Client: What are we starting from?

Consultant: The target is the ClpS core domain-containing protein from Amycolatopsis: MEAERHWAVVVHNDDANTHAGVAYVVGRVFGLPVDRGFEFADDVHESGSSVLTWCSTQDTAEDLVARLQVHGLHATVGIPS

The binder is a nanobody, numbered sequentially along its chain: QVQLQESGGGLVQAGGSLRLSCAAAGRTSSIKLIGWFRQAPGKEREFVGTMSWRSGRTYYADSVKGRFIISRDNAKNTVYLQMNSLKPEDTAVYYCAASDAYLDDEESFRYWGQGTQVTVSS

Backbone model:
């Protein structure tokens, strides 16, 4: 049985970024509405990390992670259970 | 895993109203977004609207804005799509979908219901 593969773009909490900073980056770079950007930032802070999006290819996920990293966020590609 | 079940579809005259329900079960605590999509015969599936699970904030496709309303009951596990001022072009199979991520690209919605048919006659 072939399992469908999905790659997560994960943002991790850190001490360098504020809630507003995280929300700003995901809003400006990825087009999240402002309130959803803050929801994401809250989740990253409260949970330690959160999934921004799922990608069908690893290359797409790696490209998105690189874009987040250029803006100062701690991001990785993952396959959360 | 999240299971979704739509209900409430049917036949309705143009100008009429219909309310669809989407019951969510399973690991519903992981849901970040609920979305409604539709697919008309011979067309690609299209976005209708989405609601943030935590805040209830909604966003709609331009073609339905002002006519369709997404809501959730106080029990938090059932989402509704109220469809008003229906037109023949709203005829489609309507799907609810759930995402455990924050972007609302269709591919990010990993959980889908089986769909419910809505037919709007002139």
């Amino acid at each position: 049985m072939e399992a469908e593969r999905h790659w997560a773009v994960v943002v991790h909490n850190d001490d360098a970024n504020t809630h507003a900073g995280v929300a700003y980056v995901v809003g400006r770079v990825f087009g999240l509405p402002v309130d959803r950007g803050f929801e994401f930032a809250d989740d990253v802070h409260e949970s330690g990390s959160s999934v921004l999006t799922w990608c069908s290819t690893q290359d797409t996920a790696e490209d998105l992670v690189a874009r987040l990293q250029v803006h100062g966020l701690h991001a990785t590609v993952g396959i959360p259970s | 895993q999240v299971q979704l079940q739509e209900s409430g579809g049917g036949l309705v005259q143009a100008g009429g109203s219909l309310r669809l329900s989407c019951a969510a079960a399973g690991r519903t605590s992981s849901i970040k977004l609920i979305g409604w999509f539709r697919q008309a015969p011979g067309k690609e599936r299209e976005f209708v609207g989405t609601m943030s699970w935590r805040s209830g904030r909604t966003y709609y496709a331009d073609s339905v804005k002002g006519r369709f309303i997404i809501s959730r009951d106080n029990a938090k596990n059932t989402v509704y799509l109220q469809m008003n001022s229906l037109k023949p072009e709203d005829t489609a199979v309507y799907y609810c979908a759930a995402s455990d991520a924050y972007l609302d690209d269709e591919e990010s919605f990993r959980y889908w219901g089986q769909g419910t048919q809505v037919t709007v006659s002139s």

Every structure and binding verdict here comes from computation, not measurement.

Client: How does it sit?

Consultant: In CDR3, binder Tyr102 and Leu103 pair backbones with the target's strand residue Leu52. Tyr102 lies against target helix residues Arg36, Glu39, Phe40 and Asp43, and Leu103 against Phe30 and Leu32. Binder Asp104 forms a salt bridge with Arg36, while CDR2 meets target Pro33, Asp35 and Glu39.

Client: Round one makes the substitutions L33M, Y59G and D104E. What happens?

Consultant: They are predicted to be very harmful, with no reliable pose. Binder Leu33 and Asp104 both meet target Arg36 in the parent sequence, so longer replacements may fit poorly. Glycine also removes the ring resting on target Pro33.

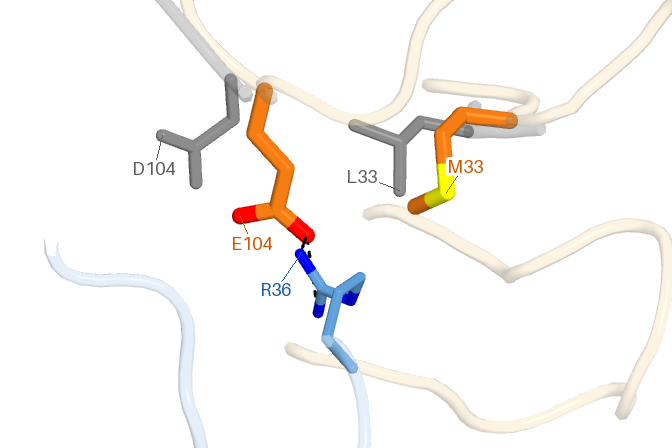
D104E and L33M beside target Arg36, with old side chains gray, new ones orange and target residues blue. Only one of the repeated predictions is pictured each time, with dashes for its possible hydrogen bonds; a bond that most other predictions lack is treated as absent in the text.

Client: What about R57Y, L103I and S108P?

Consultant: Predicted binding diminishes sharply, and the placement becomes uncertain. Tyrosine cannot keep Arg57's salt bridge to target Asp35, isoleucine reshapes the contact with target Phe30, and proline constrains CDR3. Any could be responsible.

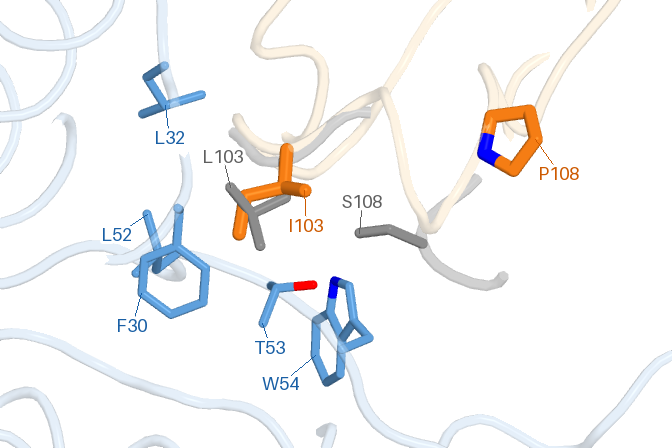
L103I and S108P near target Phe30, Leu52 and Trp54.

Client: And S29F, L103I and D105P?

Consultant: These too are predicted to be very harmful, without a dependable pose. Binder Ser29 and Asp105 have no steady target contacts, so suspicion falls on isoleucine, whose branch near the backbone may crowd the site.

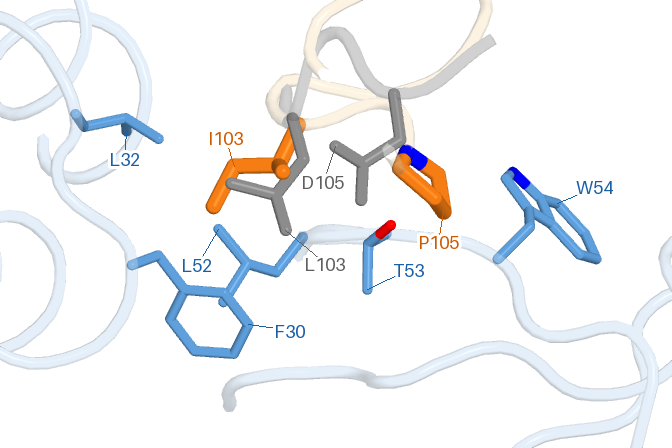
L103I and D105P near target Phe30, Leu52 and Thr53.

Client: Next come R54K, Y102S and R110I.

Consultant: Expect a large predicted loss of binding, with no settled arrangement. Serine probably cannot fill Tyr102's space against the target helix. Binder Arg110's contact with target Trp54 is also at stake, whereas Arg54 only grazes the target.

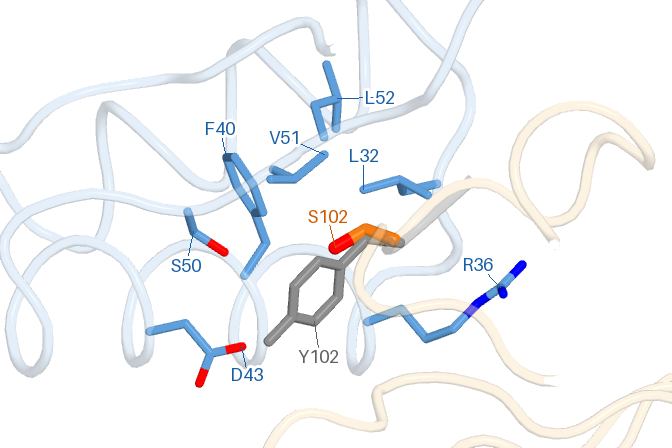
Y102S near target Arg36, Phe40 and Asp43.

Client: How do K32H, L33Q and L103I fare?

Consultant: They are predicted to diminish binding greatly, leaving no trustworthy pose. Mostly neutral histidine is a poor stand-in for Lys32's salt bridge to target Asp43, and glutamine makes the packing on Arg36 more polar. L103I recurs, though never alone.

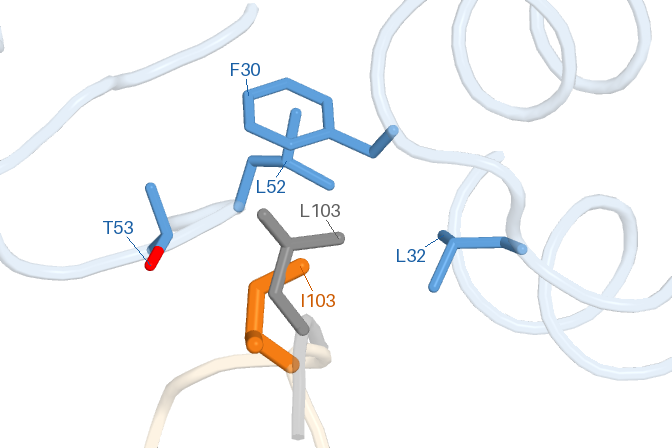
L103I among target Phe30, Leu32, Leu52 and Thr53.

Client: Round six tries Y59W, A101V and Y102P.

Consultant: The set is predicted to be very harmful. Binder Trp59 shifts from target Pro33 to Arg36, and Val101 from Val51 to Leu52. Pro102 loses target Glu39, Phe40 and Asp43, and neither it nor Leu103 pairs with Leu52's backbone. Proline has no amide hydrogen, which plausibly breaks that pairing.

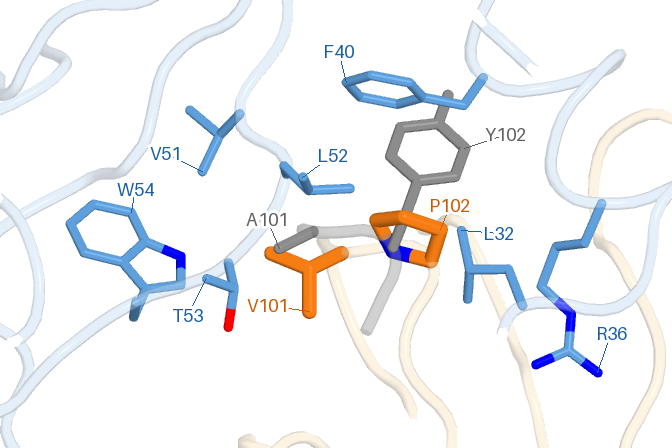
Y102P and A101V near target Arg36, Val51 and Leu52.

Client: What of R54G, D100G and Y102F?

Consultant: Together they are predicted to be harmful. Binder Phe102 keeps the packing and backbone pairing but lacks the hydroxyl for bonding to target Asp43. Gly100 drops the hydrogen bond to target Trp54, and Gly54 makes no steady contact. Either missing bond could matter.

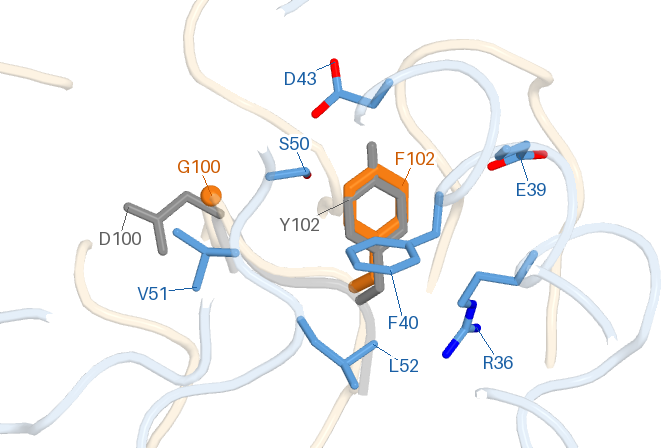
Y102F and D100G near target Phe40, Asp43 and Val51.

Client: And R54A, R57A and L103R?

Consultant: These are predicted to boost binding, and become the parent sequence. Binder Arg103 keeps the backbone pairing and packs on target Phe30, Leu32 and Thr53, perhaps using its long hydrocarbon stem. Ala57 gives up the Asp35 salt bridge, and Ala54 remains peripheral. The contacts don't explain the gain.

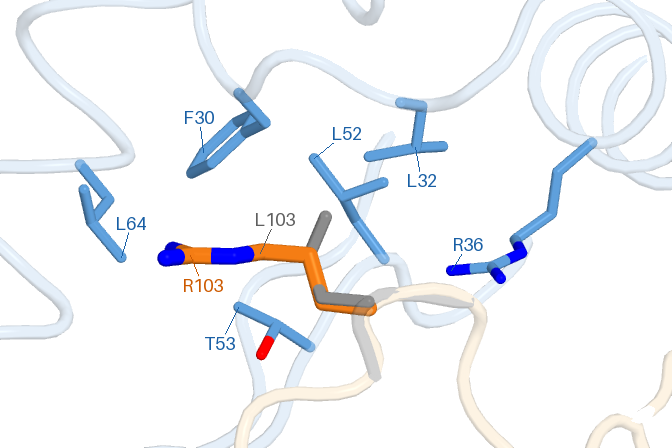
L103R near target Phe30, Leu32 and Thr53.

Client: Round nine brings L33Y, Y59V and Y102H.

Consultant: A steep fall in binding is predicted, with no clear pose. Binder Tyr33 may crowd target Arg36, while the smaller Val59 and His102 offer less surface to Pro33 and the helix.

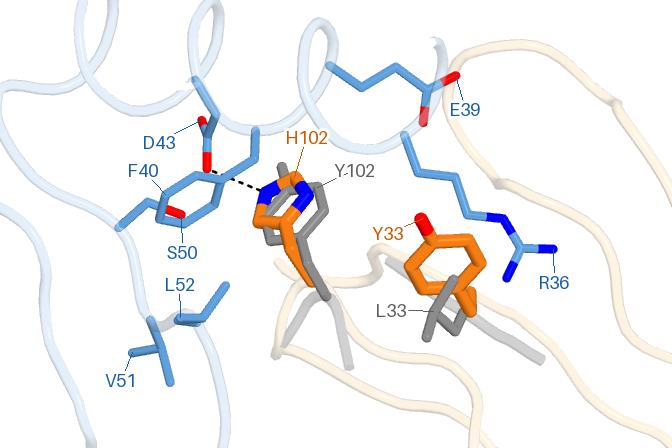
Y102H and L33Y near target Arg36, Glu39 and Phe40.

Client: How about D100H, R103A and D104Q?

Consultant: They are predicted to be strongly harmful. Binder His100 loses target Trp54, Ala103 no longer reaches Leu32, and Gln104 reduces the Arg36 salt bridge to a hydrogen bond. New CDR2 contacts with Arg36 apparently don't compensate.

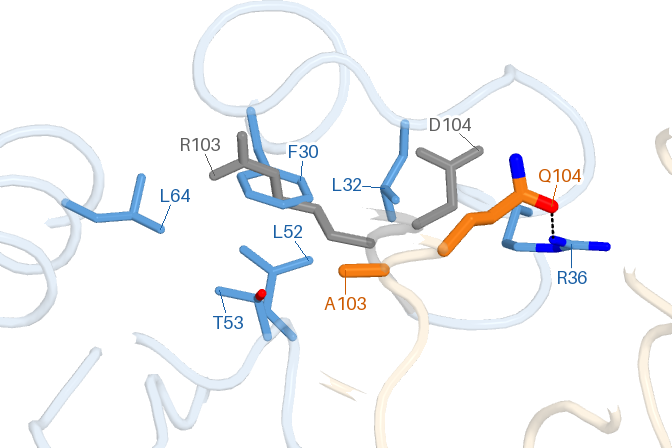
R103A and D104Q near target Phe30, Leu32 and Arg36.

Client: Then Y59E, Y102L and R110N?

Consultant: Binding is predicted to diminish severely, and no pose is convincing. Binder Glu59 puts negative charge near target Asp35, Leu102 lacks the ring that lies on the helix, and Asn110 may fall short of target His6 and Trp54.

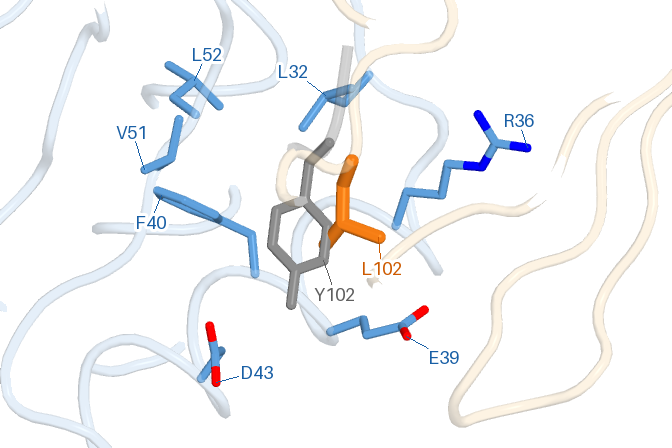
Y102L near target Arg36, Phe40 and Asp43.

Client: Round twelve has Y59N, A101D and R103Q.

Consultant: The prediction is very harmful, with the placement unresolved. Binder Asp101 would put charge where alanine packs on target Val51 and Thr53. Asn59 and Gln103 offer less nonpolar surface to Pro33 and Phe30.

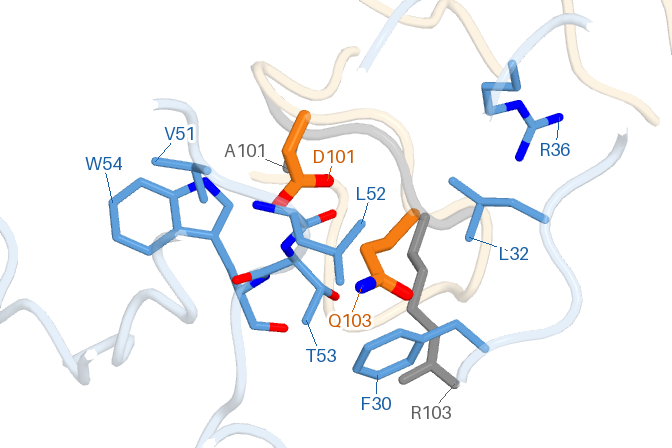
R103Q and A101D, laid onto the earlier design's pose, near target Phe30, Val51 and Thr53.

Client: What do S55R, A57G and Y102W do?

Consultant: They are predicted to be helpful, and all carry forward. Binder Arg55 trades serine's hydrogen bond to target Glu39 for packing there and a salt bridge to Asp42, suiting this acidic helix. The larger Trp102 adds packing on Leu52 and bonds to Ser50 instead of Asp43. Gly57 makes no steady contact, and binder Lys32 loses its salt bridge. The credit can't be divided.

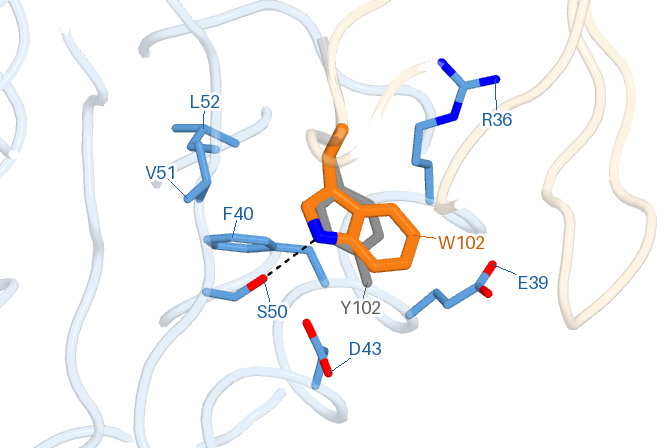
Y102W near target Phe40, Ser50 and Leu52.

Client: Next are Y59K, D105P and R110L.

Consultant: This trio is predicted to boost binding and joins the parent sequence. Binder Lys59 still rests on target Pro33, and Leu110 packs on His6 as well as Trp54. Pro105 gives up a hydrogen bond to Thr53 but may steady the loop. Elsewhere, binder Arg55 gains a salt bridge to Glu39 and Gly57 bonds to Arg36, while Trp102 loses its bond there.

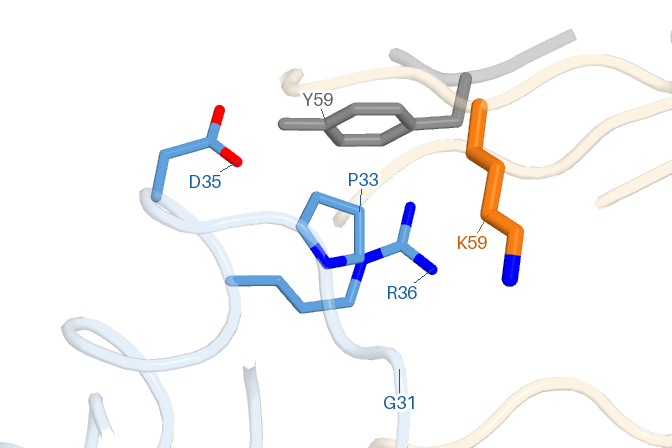
Y59K near target Pro33, Asp35 and Arg36.

Client: And R55S, W102Y and E107R?

Consultant: They are predicted to diminish binding heavily, with no credible pose. Serine forfeits Arg55's salt bridges, and arginine reverses binder Glu107's charge beside target Cys55 and Ser56. Ser55 and Tyr102 both appear in earlier parent sequences, which casts suspicion on E107R without isolating it.

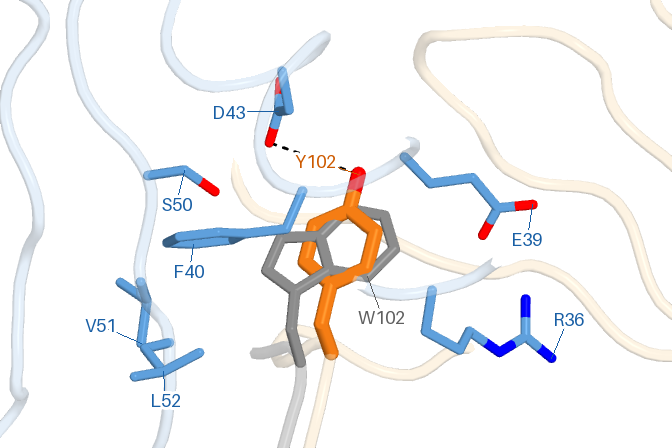
W102Y near target Phe40, Asp43 and Ser50.

Client: Round sixteen tests M51N, R103M and P105G.

Consultant: These are predicted to be very harmful. Binder Met103 keeps the backbone pairing but loses target Leu32, and Lys59 leaves Pro33. Asn51 only brushes Arg36, as methionine does. Gly105 may loosen the loop, since these modest contact changes hardly explain the drop.

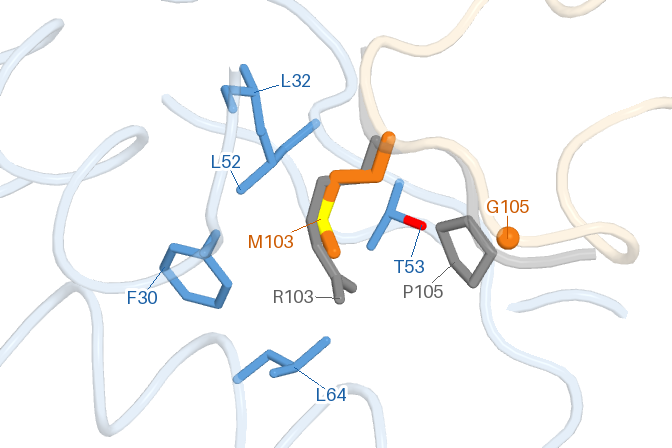
R103M and P105G near target Phe30, Leu32 and Thr53.

Client: What about L33N, R103V and L110Y?

Consultant: Predicted binding diminishes markedly, and the pose is undetermined. Binder Asn33 may pack poorly on target Arg36, Val103 may be too short for the Phe30 and Leu32 patch, and Tyr110 may crowd His6 and Trp54.

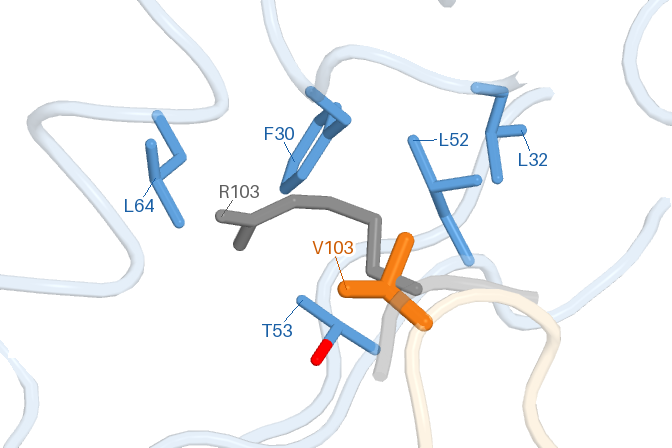
R103V near target Phe30, Leu32 and Leu52.

Client: And S52F, R55Y and R103H?

Consultant: The combination is predicted to be highly harmful. Binder His103 gains hydrogen bonds to target Phe30's backbone and Thr53. However, Phe52 loses serine's bond to Glu39, Tyr55 replaces the salt bridges with a hydrogen bond, and CDR2 loses its bonds to Arg36. That weakened CDR2 grip is a plausible cause.

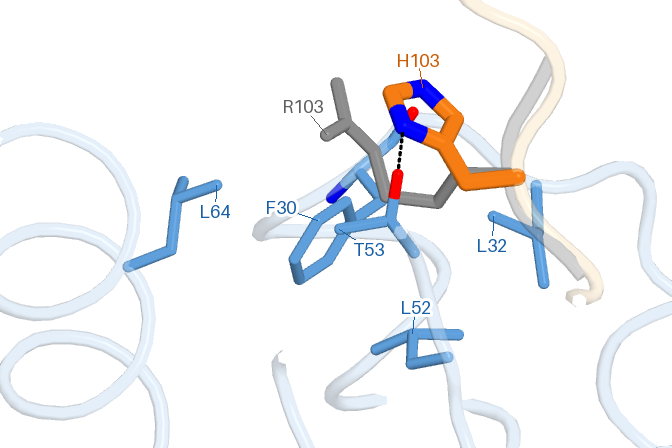
R103H near target Phe30, Leu32 and Thr53.

Client: Which design is best overall?

Consultant: Round fourteen's, carrying R54A, S55R, A57G (originally Arg57), Y59K, Y102W, L103R, D105P and R110L. It is predicted to bind far better than the start, with a confident interface: QVQLQESGGGLVQAGGSLRLSCAAAGRTSSIKLIGWFRQAPGKEREFVGTMSWARGGTKYADSVKGRFIISRDNAKNTVYLQMNSLKPEDTAVYYCAASDAWRDPEESFLYWGQGTQVTVSS

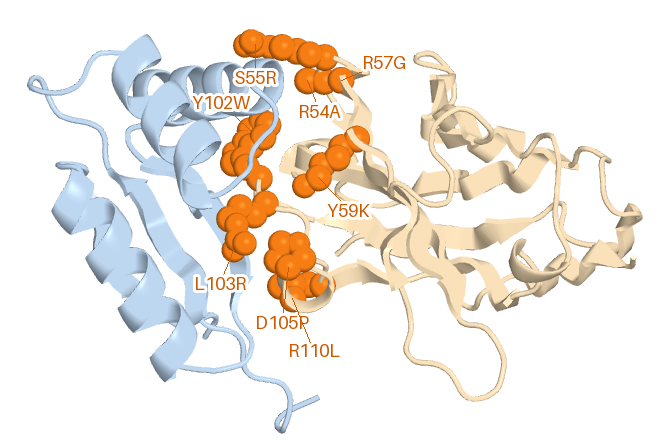
The whole final complex, target pale blue and binder pale orange, with side chains that differ from the start as orange spheres.

Client: So what does this target want?

Consultant: The predictions favor CDR3 pairing with target Leu52 through binder positions 102 and 103. Position 102 suits a large aromatic with a hydrogen-bond donor, tryptophan or tyrosine, against the helix. Position 103 suits arginine or leucine, reaching target Phe30 and Leu32.

Around that core, they favor binder Leu33 and Asp104 at target Arg36, Ser52 and Arg55 facing the acidic Glu39 and Asp42, a small Ala101 on the strand, Asp100 and Leu110 at Trp54, and Glu107 at Ser56.

They disfavor designs with proline or smaller side chains at 102, isoleucine or short residues at 103, or replacements for Leu33 and Asp104. Since substitutions always come in groups, each individual preference remains an inference.